Scientist: An exposed loop phenylalanine marks this site on our target, the FCP1 homology domain of mouse carboxy-terminal domain RNA polymerase II polypeptide A small phosphatase 2.

The target sequence is: QDQGRICVVIDLDETLVHSSFKPINNADFIVPVEIEGTTHQVYVLKRPYVDEFLRRMGELFECVLFTASLAKYADPVTDLLDRCGVFRARLFREACVFHQGCYVKDLSRLGRDLRKTVILDNSPASYIFHPENAVPVQSWFDDMADTELLNLIPVFEEL

The starting minibinder, 74 residues long, is: LDDYEPIIATRIPRSEVEELIEEYEDDIEEIEEFEDGNTLYVLVYFKEDGALFIFQHDLDDDDYYIVYLAEPKR

Colleague: That residue is the target's Phe21. Every structure and outcome here is computed by a structure prediction model, and real binding may differ.

Scientist: The binder's Ile12, on strand 1, rests against target Phe141. What does I12N do?

Colleague: It is predicted to weaken binding, so the starting design remains our baseline. The variant has no reliable pose, but a polar amide probably makes a poor partner for that aromatic ring.

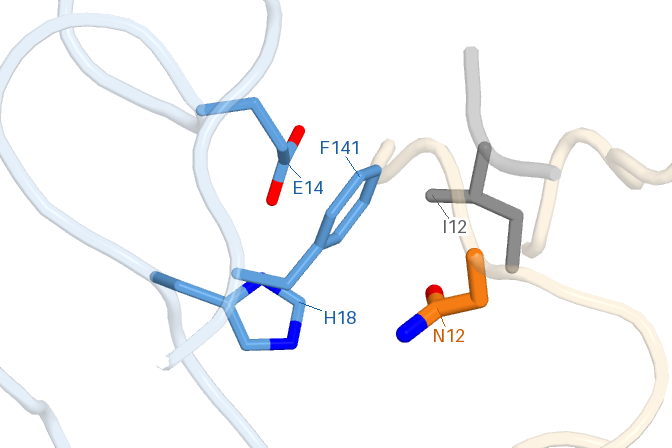
I12N near target Glu14, His18 and Phe141, with the old side chain gray, the new one orange and target residues blue. Each close-up shows one of several predicted models, with close polar atoms joined by dashes; the discussion ignores those that don't recur across predictions.

Scientist: On binder helix 1, Glu23 just grazes target Lys22. How about E23Y?

Colleague: The modelled interface improves, and this becomes the baseline. Tyr23 lies against target Lys22 and Pro23, whose hydrocarbon portions plausibly suit a ring. The pose also shifts, bringing binder Ile8 against target Val42, so the gain may not be purely local.

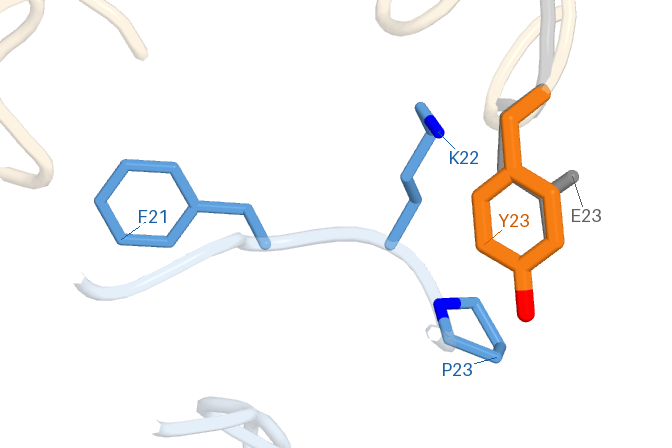
E23Y with target Phe21, Lys22 and Pro23, the old binder overlaid on the new pose.

Scientist: Binder Glu71, on strand 5, forms a salt bridge with target Lys72. What happens with E71Y?

Colleague: Predicted affinity is lower, and Glu71 stays. No dependable pose emerges, though losing the charge that pairs with the lysine is a likely cause.

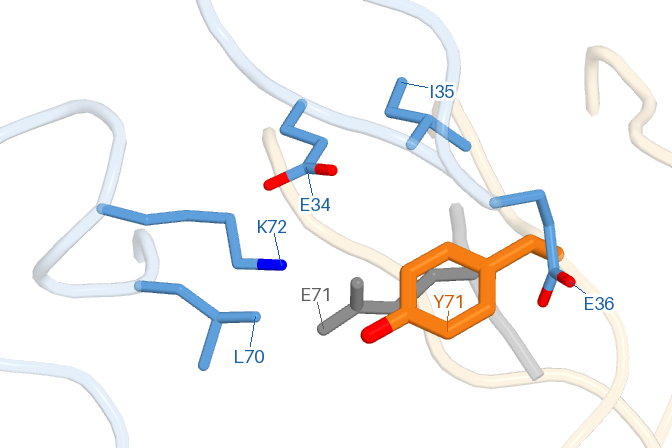
E71Y with target Glu34, Ile35, Glu36, Leu70 and Lys72.

Scientist: And A9N? That strand 1 alanine only brushes target Asp13, Glu14 and Ser69.

Colleague: The mutation is predicted to be neutral and is not kept. Asn9 skims the same residues plus target Ala68, so its amide seems to find no firm partner.

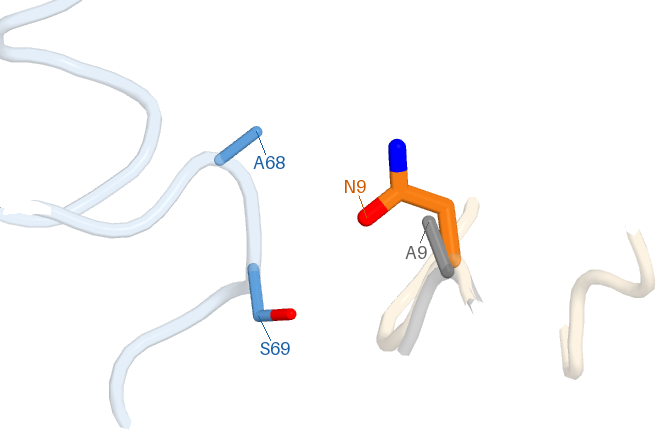
A9N beside target Ala68 and Ser69.

Scientist: D61T and Y64R come together, both at binder loop positions. Asp61 has no consistent target contact, while Tyr64 leans on target Phe141.

Colleague: The pair is predicted to strengthen binding greatly, and both enter the baseline. Thr61 makes no lasting contact either, Arg64 still meets Phe141, and binder Thr10 gains a hydrogen bond to the backbone of target Ser19. A cation against an aromatic ring may help, as may making this acidic binder less negative, but neither mutation can take the credit alone.

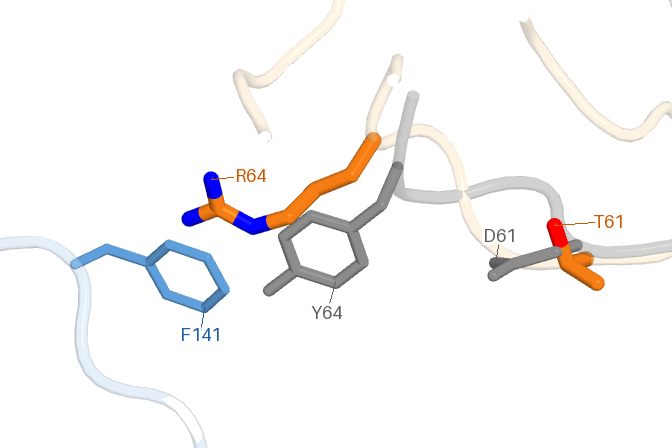
D61T and Y64R, with target Phe141.

Scientist: What if R64V then replaces that arginine on target Phe141?

Colleague: The modelled interface deteriorates sharply, so Arg64 remains. The binder cannot be placed with confidence. Valine probably lacks the reach and flat face that both arginine and tyrosine offer the ring.

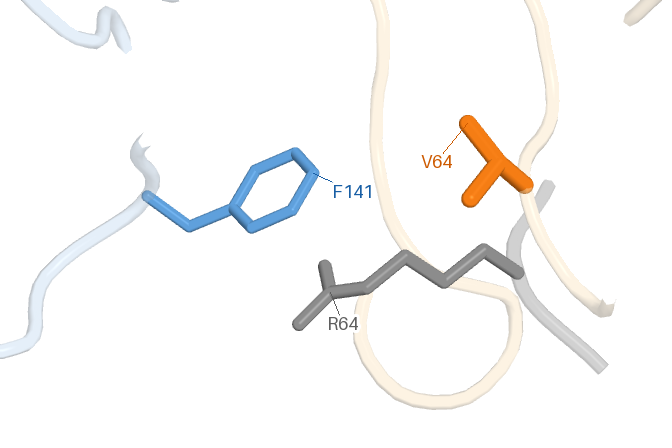
R64V beside target Phe141.

Scientist: Binder Tyr24, on helix 1, hydrogen-bonds to the backbone of target Phe21. How does Y24L fare?

Colleague: It is predicted to be very harmful and is dropped. Leu24 touches Phe21 but has no hydroxyl for that bond, and binder Ile8 and Thr10 lose their contacts with Phe21. The tyrosine may hold this target loop in register with the binder.

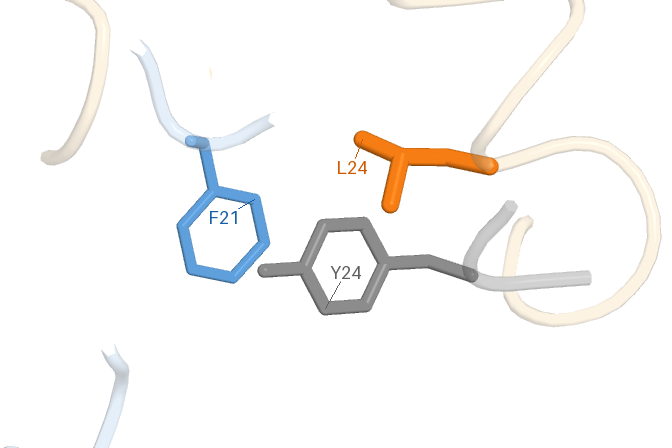
Y24L beside target Phe21.

Scientist: Its neighbour Tyr23 covers target Lys22 and Pro23. What about Y23T?

Colleague: Predicted affinity is much lower, so the tyrosine stays. Thr23 keeps Pro23 but loses Lys22, and new contacts elsewhere do not compensate. Spanning both residues seems to matter, which neither threonine nor the original glutamate does.

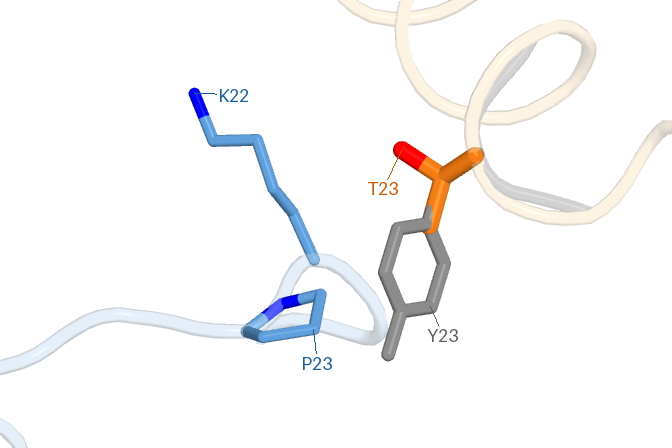
Y23T with target Lys22 and Pro23.

Scientist: Ala51, in a binder loop, sits against target Ile35. What is the effect of A51L?

Colleague: It is predicted to be deleterious, and the baseline is unchanged. Leu51 makes no stable target contact, binder Leu52 meets Ile35 instead, and binder Phe46 leaves target His40. The larger side chain probably does not fit, forcing the loop to adjust.

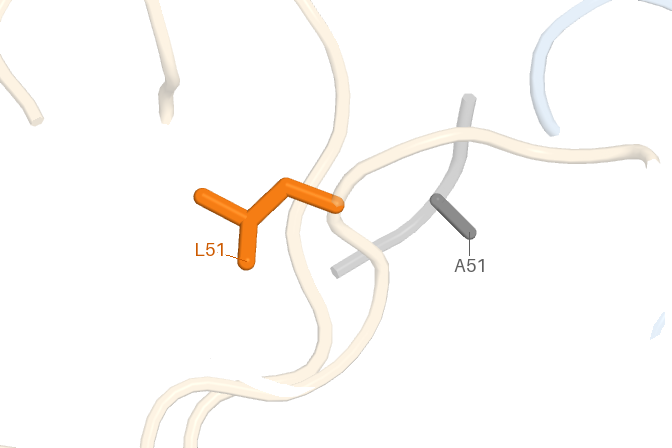
A51L, with the old binder overlaid on the new pose and no target residue close enough to draw.

Scientist: Binder Glu5, on strand 1, touches target Leu70 and forms a salt bridge with target Arg93. And with E5W?

Colleague: That is predicted to weaken binding severely, so Glu5 is retained. There is no trustworthy pose to inspect, but a bulky, neutral indole presumably cannot stand in for the charge pair.

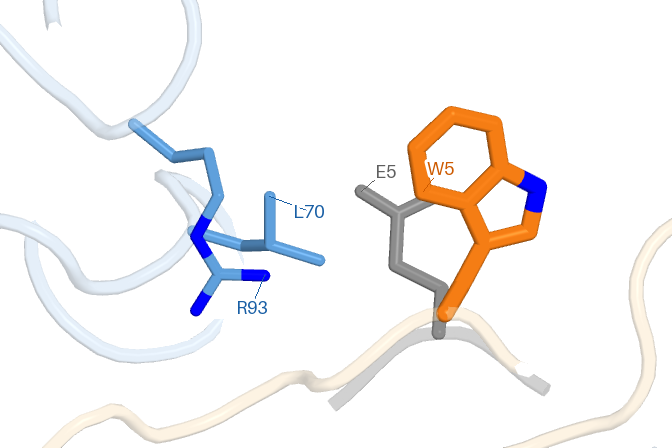
E5W with target Leu70 and Arg93.

Scientist: Binder Phe53 on strand 4 and Val67 on strand 5 both contact target Phe21. What do F53W and V67L do together?

Colleague: They are predicted to be highly deleterious, and neither is kept. The model finds no convincing pose. Two larger side chains may crowd Phe21, although this variant cannot separate their effects.

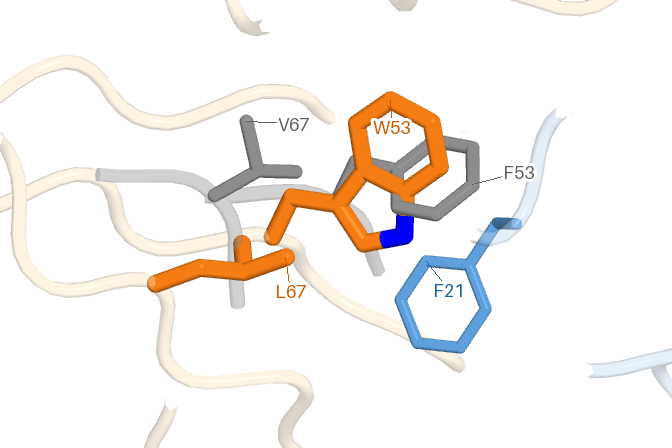
F53W and V67L around target Phe21.

Scientist: Then how about V67L alone, changing only the valine against target Phe21?

Colleague: Predicted affinity is lower, though by less than for the pair, and Val67 stays. Leu67 still reaches Phe21, but binder Thr10 loses its contact with that residue, suggesting that extra bulk disturbs a close fit. The comparison implies that F53W adds harm of its own, at least alongside V67L.

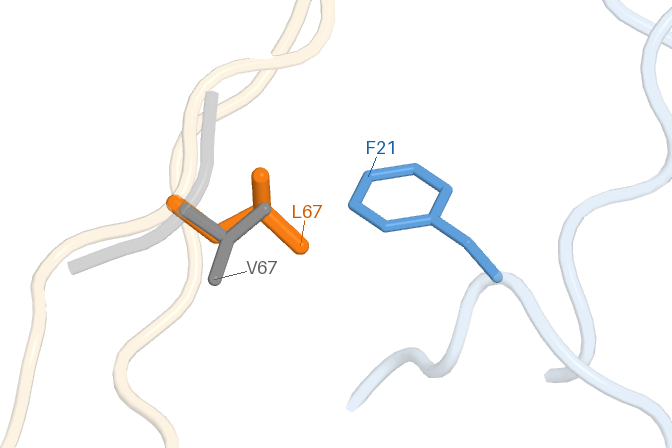
V67L beside target Phe21.

Scientist: Binder Thr10, on strand 1, touches target Phe21 and hydrogen-bonds to the backbone of target Ser19. What does T10K give?

Colleague: The modelled interface deteriorates markedly, so Thr10 remains. Yet Lys10 keeps the backbone bond, adds another hydrogen bond to Ser19 and forms a salt bridge with target Glu14. The cost may lie in what disappears: this position no longer touches Phe21, and binder Arg11 loses its hydrogen bonds to target Asn122 and Ser139.

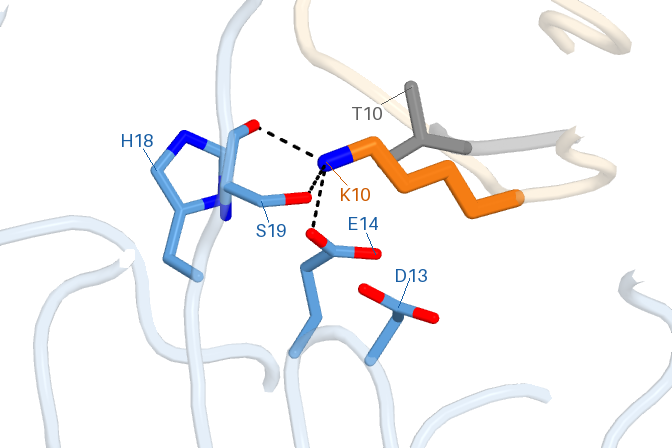
T10K with target Asp13, Glu14, His18 and Ser19, the old binder overlaid on the new pose.

Scientist: In the current baseline, binder Glu71 touches target Ile35 as well as pairing with target Lys72. How does E71Y behave here?

Colleague: It is predicted to be very harmful and is set aside. Again no reliable pose appears. A loss in both backgrounds supports the idea that the salt bridge matters.

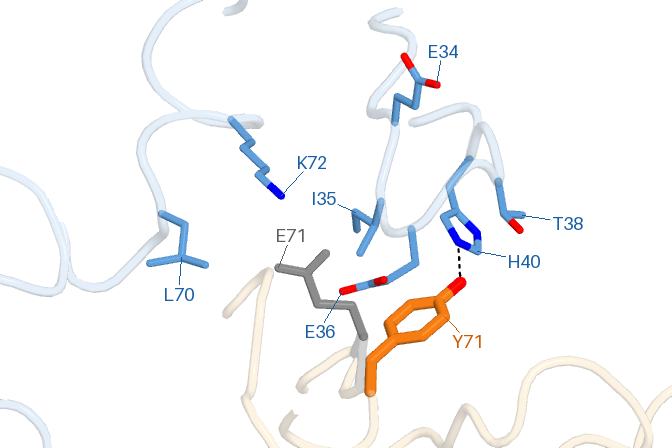
E71Y among target Glu34, Ile35, Glu36, Thr38, His40, Leu70 and Lys72.

Scientist: The binder's own Val42, on strand 3, has no persistent contact with the target. What about V42I?

Colleague: It is predicted to be beneficial and joins the baseline. Ile42 has no persistent contact either, so the interface does not explain the result. Better packing within the binder is one possibility.

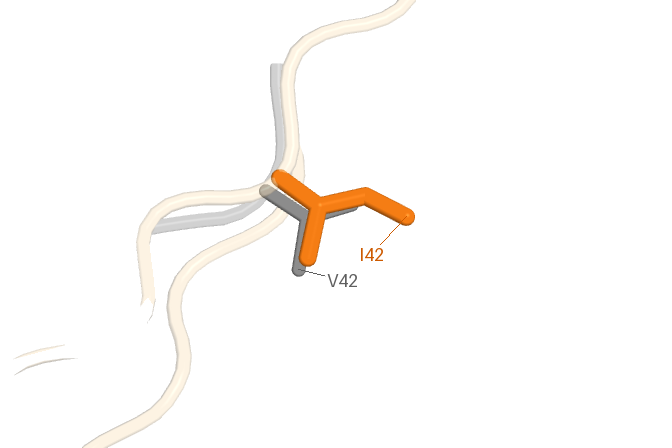
V42I, with no target residue near enough to show.

Scientist: Binder Ile8, on strand 1, nestles against target Phe21 and Tyr73. What comes of I8M?

Colleague: Predicted affinity is higher, and the mutation is carried forward. Met8 touches the same residues, while binder Tyr24 now also rests against Phe21. A flexible, unbranched side chain with a polarizable sulfur may settle more easily among the rings.

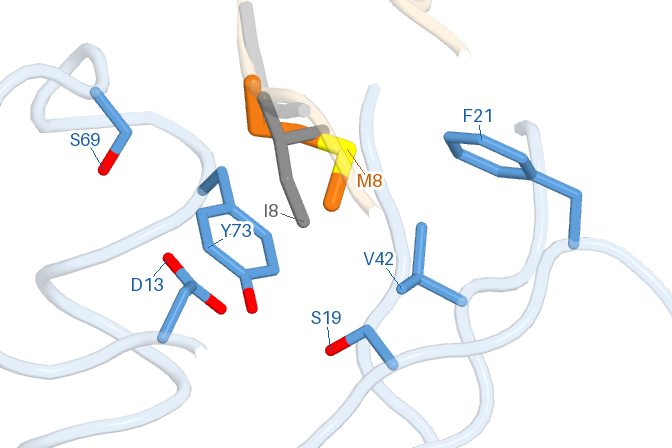
I8M with target Asp13, Ser19, Phe21, Val42, Ser69 and Tyr73.

Scientist: Asp49, in a binder loop, touches target Thr38 and hydrogen-bonds to target His40. How does D49S compare?

Colleague: It is predicted to be harmless but no real help, so Asp49 stays. Ser49 preserves both interactions, suggesting that the charge is dispensable. Elsewhere, binder Arg74 gains a salt bridge with target Glu36, while binder Thr10 loses a hydrogen bond to target Glu14.

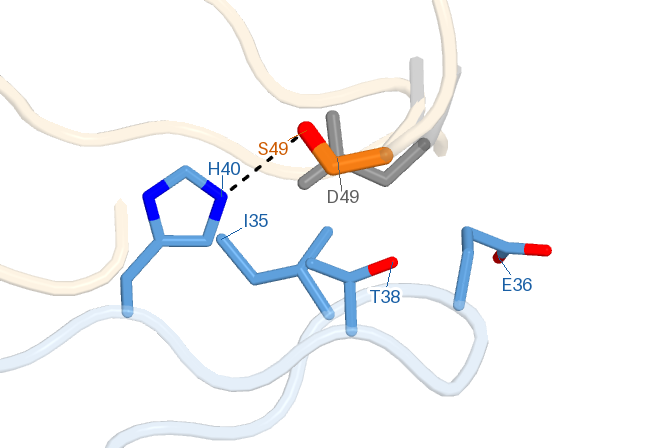
D49S with target Ile35, Glu36, Thr38 and His40.

Scientist: Which design comes out best overall?

Colleague: The one carrying I8M, E23Y, V42I, D61T and Y64R. Its interface is modelled with confidence, and its predicted binding is far stronger than that of the starting design.

Its sequence is: LDDYEPIMATRIPRSEVEELIEYYEDDIEEIEEFEDGNTLYILVYFKEDGALFIFQHDLDTDDRYIVYLAEPKR

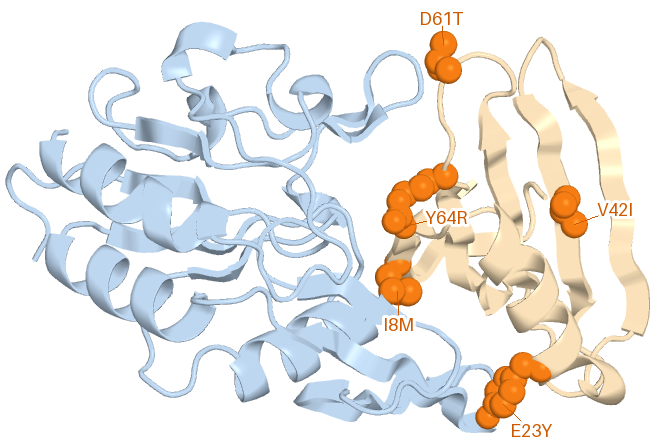
The final complex, with the target pale blue, the binder pale orange and side chains that differ from the start as orange spheres.

Scientist: So what does this target want from a binder?

Colleague: The predictions favor a close, largely hydrophobic fit around target Phe21, supplied by binder Met8, Thr10, Leu20, Tyr24, Phe53, Val67 and Leu69. The hydroxyls of Thr10 and Tyr24 also bond to the backbone of that target loop. Nearby, they favor a broad ring at binder position 23 across target Lys22 and Pro23, and a long side chain with a flat face, such as binder Arg64, against target Phe141.

Binder strand 1 adds backbone hydrogen bonds through Pro6, Ile7 and Arg11, while acidic residues at binder positions 5 and 71 pair with target Arg93 and Lys72. Binder positions 9 and 49 tolerate the small polar replacements tried.

The predictions argue against trading those two acids for aromatics, shortening binder residues 23, 24 or 64, putting asparagine at 12, or adding bulk at 51 or on the strands at 53 and 67. They also disfavor lysine at 10, where a new salt bridge appears to cost more than it brings.